Changes to a minibinder against ribonuclease P protein

The target was the ribonuclease P protein component from Candidatus Levybacteria.

Target sequence: MFKKENRLAAEVKFNNSRSFSTFQFILKIKKNGFLLNRFGIIVSKKISKKAVERNKIKRILRDALVALNKNMTQGYDMLFIARPGIFNETKEKIRQSAEESLVKAGIVNM

Starting binder sequence: MTNNEKALEELKKSPLIQELAEKFKGKSEREQLGEFIGALVQVADENGIEYQDMTMEEEMKLFKEFKEFMEENQ

Predicted complex (target, then binder):
């Protein structure tokens, strides 16, 4: 789980957000008007029927985002939605993909 | 019609098609699929359509339909 202050609220809508897609996930991002970034991760049963596998994917992506957040522009709500290409991806590839999408969004400097 | 099929019909009518065609140039099928899914999600959001997660087979089916549309309307 993310720290409480970095958790995306359940009621947040992404109707008019910017969207980015990699082989591994869809990123929806918008300004939130707060001081901190907030993150949500969705891994549906379409990705894996096994809760253990879905939770592993969530943990890998969360850990990558926590590390990347140290150098992110703050004030954004971000939703990561797993795509089927994330299944059996290495931890390193998932981290790289997350970084690349955030650079494209303009909130991480590389 | 599924929500994602509805979104595809909206994408076929969207000005995003020209931008997407440019993004396809010089890219692998895997990269093109990513650009297509990104555009589909964008159009779904713009039209108040709830995007539905897909299996790889479902993604490829919509992608093939979209590519056929592009070839027929060049």

All structures and binding outcomes here were predicted from modelled interfaces, and none was measured.

Trial 1 made two changes to the binder, Arg30His and Glu59Ser. Arg30 had rested against target Phe23 and formed a salt bridge with Glu89, while Glu59 had paired with target Arg83 and touched Pro84. The variant's predicted affinity was far lower than that of the starting design, which was kept. No reliable bound arrangement emerged. Removing two charge pairs at once probably hurt, but the effects could not be separated.

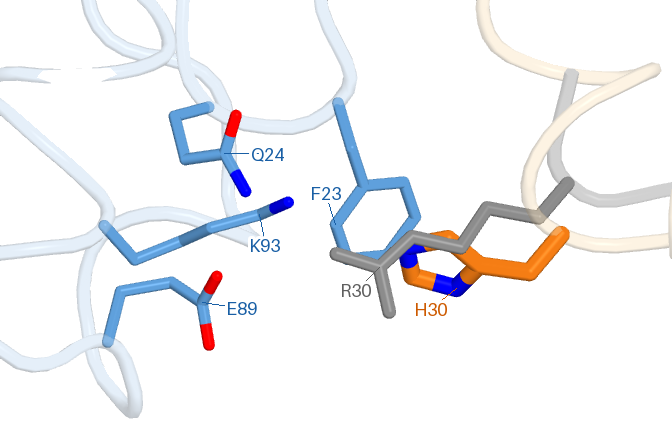
Arg30His near target Phe23, Gln24 and Glu89, with the old side chain in gray, the new one in orange and target residues in blue. These views use one predicted model apiece and draw its polar contacts as dashes; a bond that most other predictions lack is treated as absent in the text.

Trial 2 concerned Asp53Val, in a binder loop where the aspartate had hydrogen-bonded to target Ser44 and touched Lys46. Relative to the starting design, predicted affinity was greatly raised, and this became the best design so far. Val53 lay against target Ser44 and Ile47. A nonpolar contact with the isoleucine was probably worth more than a hydrogen bond that water could also supply.

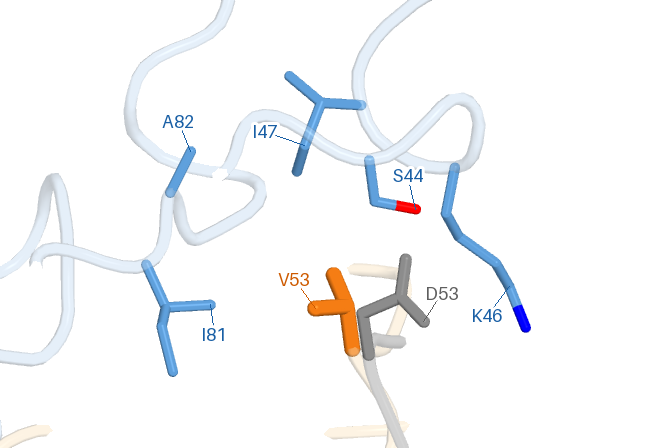
Asp53Val beside target Ser44, Lys46 and Ile47.

Trial 3 combined Arg30Lys and Glu59Asp. In the Val53 design, Arg30 touched only target Phe23, and Glu59 still met target Arg83 and Pro84. After these changes, computed affinity was lower, and neither was kept. Lys30 held Phe23 and added a salt bridge to target Glu89. Asp59 paired with Arg83 but left Pro84, and binder Val53 lost its target contacts. The shorter acid may have shifted the binder as it reached for Arg83.

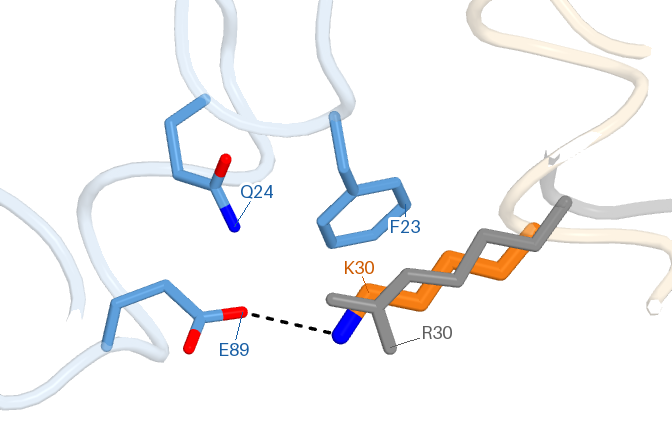
Arg30Lys beside target Phe23, Gln24 and Glu89.

Trial 4 introduced Asp45Leu and Val53Asp. Asp45 had formed a salt bridge with target Lys28, and Val53 had touched target Ser44 and Ile47. This variant's modelled binding was far weaker than that of the best design so far, and it could not be placed on the target with confidence. Restoring Asp53 undid the earlier gain. Since the starting design had formed an interface with Asp53 present, losing the charge at position 45 probably did further harm.

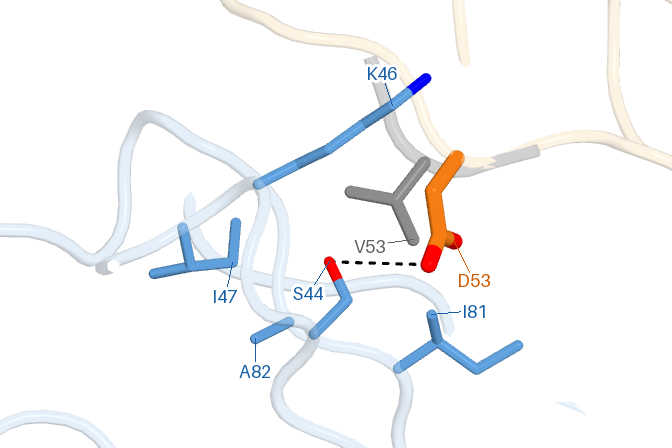
Val53Asp near target Ser44, Lys46 and Ile47.

Trial 5 made the single change Arg30Ile, where the arginine lay against target Phe23. The variant's predicted affinity seemed about the same as that of the best design so far, and Arg30 stayed. Isoleucine also touched Phe23, suggesting that the hydrocarbon part of the arginine mattered more than its charge.

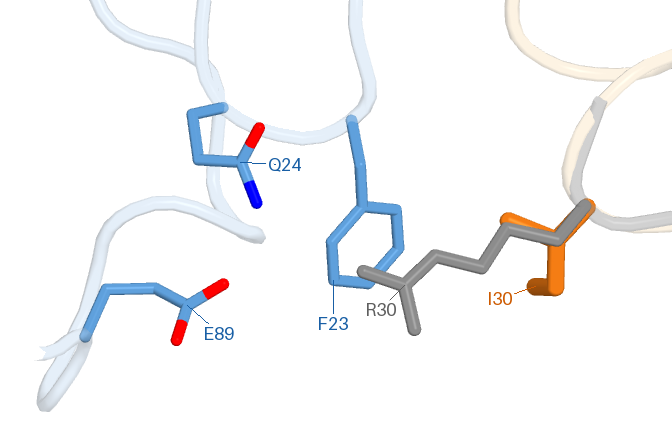
Arg30Ile with target Phe23, Gln24 and Glu89.

Trial 6 considered Glu35Leu, at a binder helix position that only grazed target Lys104. Relative to the best design so far, computed affinity was neither clearly raised nor lowered, and the change was dropped. Leu35 made no lasting target contact, so the position probably lay too far out to contribute much.

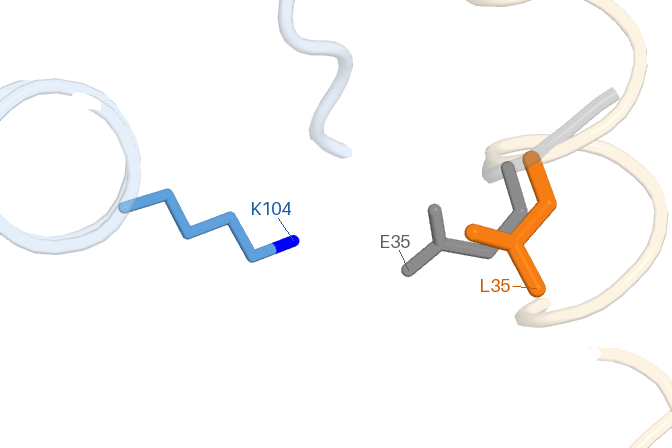
Glu35Leu with target Lys104.

Trial 7 paired Ile37Val with Val41Trp, one turn apart on the binder's third helix. Both old residues had touched target Ile26, and Ile37 had also met target Arg83. After the changes, predicted affinity was lower, and both were discarded. Val37 reached only Arg83, Trp41 touched target Ile26 and Ile81, and binder Tyr51 lost its contact with Ile26. Either change could have disturbed the close fit around that isoleucine.

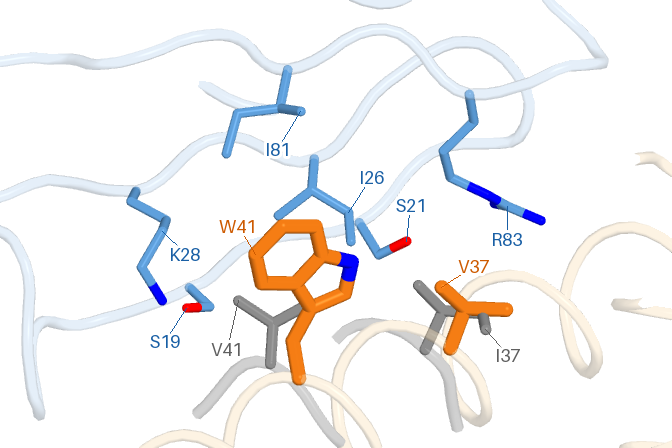
Ile37Val and Val41Trp near target Ile26, Ile81 and Arg83.

Trial 8 combined Gly38Leu and Glu59Gln. Gly38 had lightly brushed target Ser19 and Ser21, while Glu59 had paired with target Arg83 and touched Pro84. This variant's binding was predicted to be far weaker than that of the best design so far, and no dependable complex was obtained. Leucine may have lacked room against the target strand, and neutral glutamine could not keep the salt bridge. Either could have accounted for the loss.

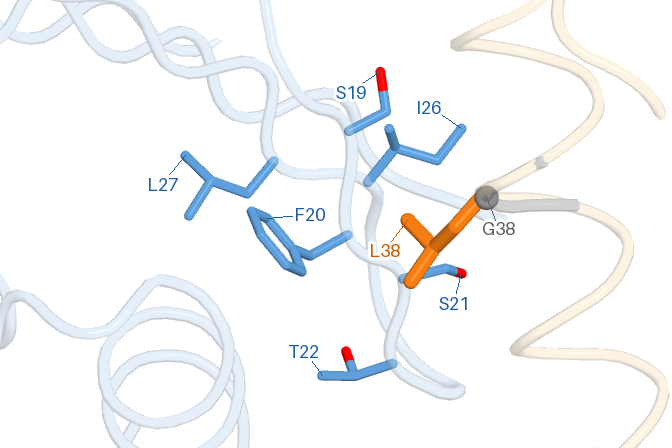
Gly38Leu, laid onto the earlier design's pose, near target Ser19, Ser21 and Ile26.

Trial 9 tested Val41Tyr alone, replacing a valine that sat against target Ile26. Compared with the best design so far, the variant had a much lower computed affinity, so Val41 stayed. Tyr41 touched target Ile26, Lys28 and Ile81, and these broader contacts did not explain the loss. A large ring may have fitted poorly here, which would also agree with the tryptophan trial.

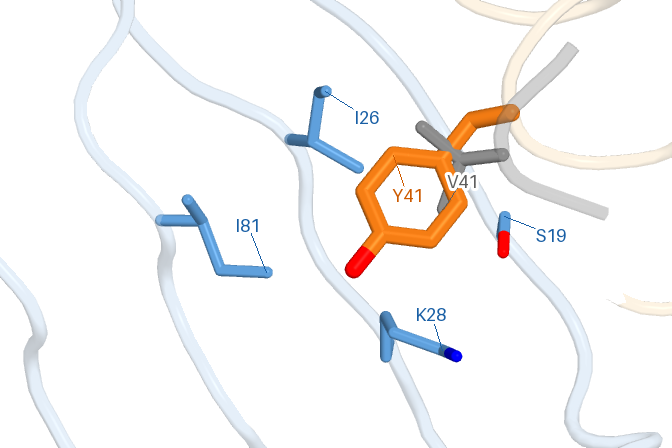
Val41Tyr among target Ile26, Lys28 and Ile81.

Trial 10 concerned Met56Tyr and Glu59Asp in the binder's fourth helix. Met56 had contacted target Phe23 and Pro84, and Glu59 target Arg83 and Pro84. Relative to the best design so far, predicted affinity was sharply lowered. Tyr56 kept Phe23 and Asp59 kept the Arg83 salt bridge, but both left Pro84, and binder Val53 came away from target Ser44 and Ile47. Binder Glu35 gained a salt bridge to target Lys104, and binder Ile37 a contact with target Ser21. Both Asp59 variants had thus lost the Val53 contacts, which pointed to the shorter acid without isolating it.

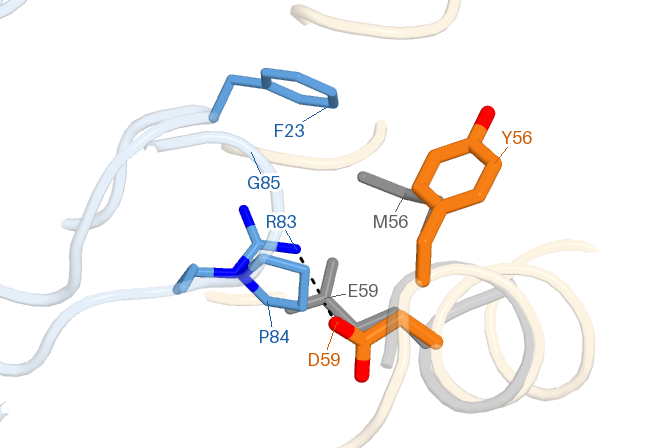
Met56Tyr and Glu59Asp beside target Phe23, Arg83 and Pro84.

Trial 11 made Glu35Asp, shortening the acid that had faintly touched target Lys104. After this change, expected affinity was about the same, and Glu35 was retained. Asp35 had no persistent target contact, again suggesting that little depended on this side chain.

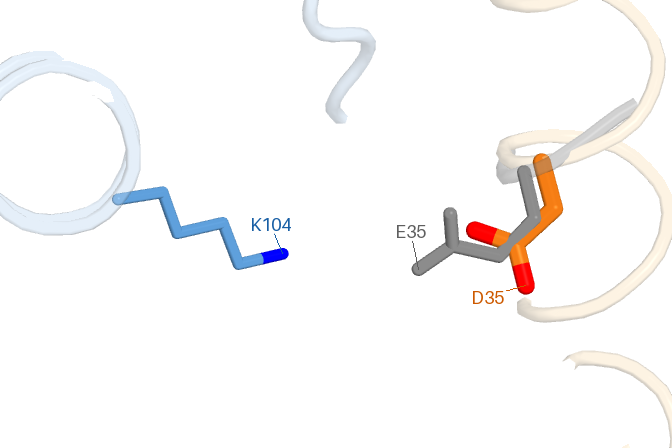
Glu35Asp with target Lys104.

Trial 12 joined Glu35Asn to Ile37Arg. Glu35 had been at the edge of target Lys104, and Ile37 had rested on target Ile26 and Arg83. For this variant, modelled binding was far weaker than that of the best design so far, and its position on the target was uncertain. Given the earlier tolerance at position 35, Arg37 was the likelier cause, since it would have put a positive charge on a nonpolar patch beside another arginine.

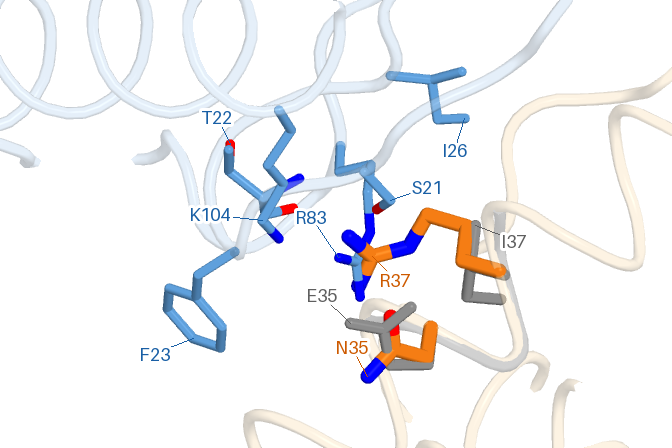
Ile37Arg and Glu35Asn, laid onto the earlier design's pose, with target Ile26, Arg83 and Lys104.

Trial 13 introduced Gln18Asp and Gly34Val. Gln18 had no stable target contact, and Gly34 made a backbone hydrogen bond to target Ser21. The variant's predicted affinity was far higher than that of the best design so far, and both changes were carried forward with Val53. Val34 kept the hydrogen bond and settled against target Ser21, Thr22 and Phe23, while binder Asp45 gained a hydrogen bond to target Ser19. Asp18 stayed out of the interface. The gain probably came from valine filling space that glycine had left empty, although it was not tested alone.

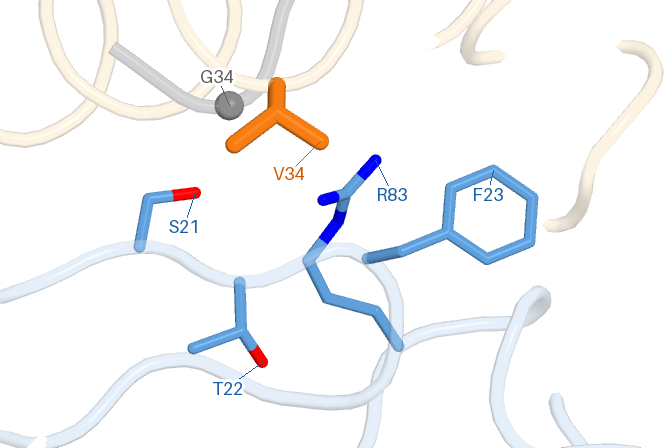
Gly34Val beside target Ser21, Thr22 and Phe23.

Trial 14 considered Arg30Lys with Val53Pro. Arg30 had touched target Phe23, and Val53 target Ser44 and Ile47. Relative to the new best design so far, computed affinity was essentially unmoved, and neither change was adopted. Lys30 stayed on Phe23, Pro53 touched only Ser44, and binder Glu58 gained packing against target Lys46. That contact may have offset the loss of Ile47. The result also hinted that Lys30 had not been the main problem in trial 3.

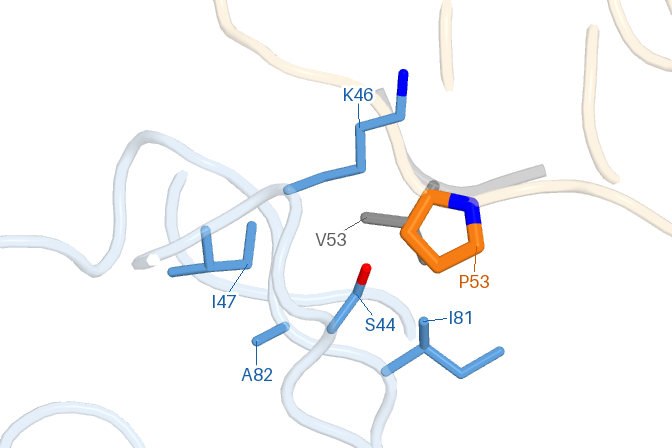
Val53Pro near target Ser44, Lys46 and Ile47.

Trial 15 made Arg30Phe, replacing the arginine that leaned on target Phe23. After this change, predicted affinity was lower, and Arg30 remained. Phe30 only skimmed Phe23. The rigid ring apparently could not settle where the aliphatic portions of arginine, lysine and isoleucine had.

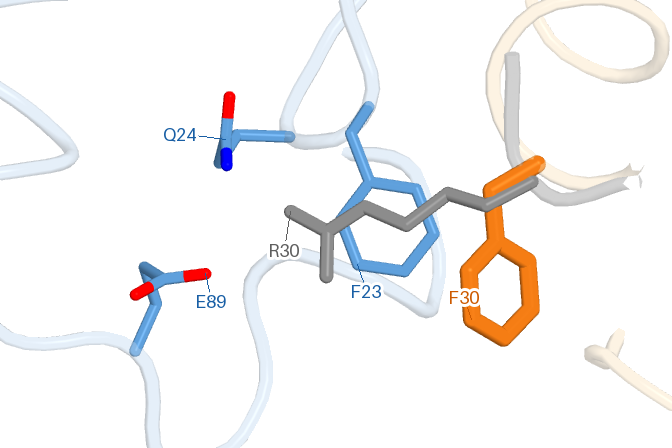
Arg30Phe near target Phe23, Gln24 and Glu89.

Trial 16 tested Ala21Ile in the binder's second helix, where alanine had no regular contact with the target. This variant's modelled binding was on par with that of the best design so far, and the change was not kept. Ile21 made no steady contact either, so the added nonpolar surface presumably had nothing on the target to meet.

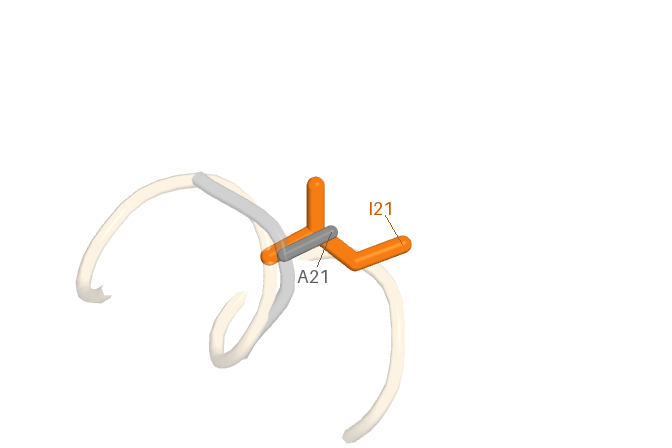
Ala21Ile, with no target residue close enough to be drawn.

Trial 17 combined Asp45Glu and Glu59Gln. Asp45 had hydrogen-bonded to target Ser19 and paired with Lys28, while Glu59 had paired with target Arg83 and touched Pro84. The variant's predicted affinity was far below that of the best design so far, and no trustworthy bound structure resulted. The longer acid may have fitted its partners poorly, and glutamine removed the charge facing Arg83, but their shares of the loss were unknown.

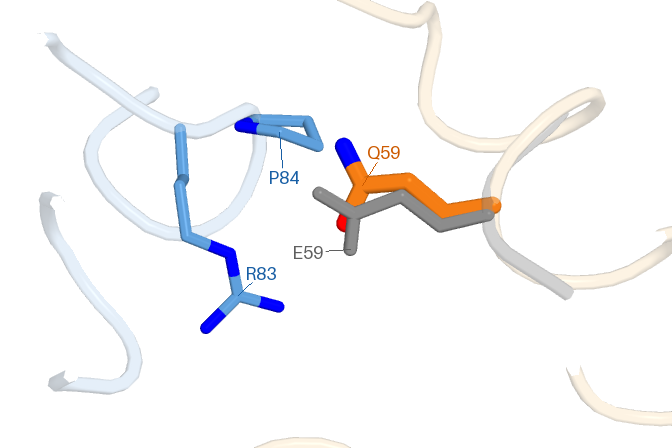
Glu59Gln, laid onto the earlier design's pose, beside target Arg83 and Pro84.

The best design overall came from trial 13 and carried Gln18Asp, Gly34Val and Asp53Val. Its interface was modelled with confidence, and its predicted binding was far stronger than that of the starting design.

Final binder sequence: MTNNEKALEELKKSPLIDELAEKFKGKSEREQLVEFIGALVQVADENGIEYQVMTMEEEMKLFKEFKEFMEENQ

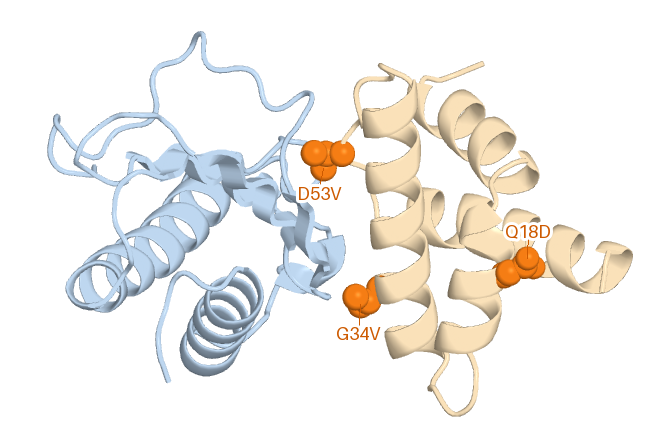
The whole final complex, with the target in pale blue, the binder in pale orange and the side chains that differ from the start as orange spheres.

The predictions favored compact nonpolar side chains along the binder's third helix: Val34 against target Ser21, Thr22 and Phe23, and Ile37 and Val41 around target Ile26, helped by binder Tyr51 from the following loop. In that loop they preferred valine to aspartate at position 53, facing target Ser44 and Ile47, and tolerated proline in a paired change. Binder position 30 accepted arginine, lysine or isoleucine against target Phe23, and binder Met56 spanned target Phe23 and Pro84.

Around these contacts, the favored design matched acids to the target's basic residues: binder Asp45 to Lys28, Glu58 to Lys46 and Glu59 to Arg83. Every variant that altered Asp45 or Glu59 was predicted to bind more weakly, though each carried a second change. The predictions argued against aromatic rings at binder positions 30 and 41 and, less directly, against bulk at 38, positive charge at 37 and tyrosine at 56. Single changes at positions 21 and 35, which had little or no target contact, brought no predicted benefit.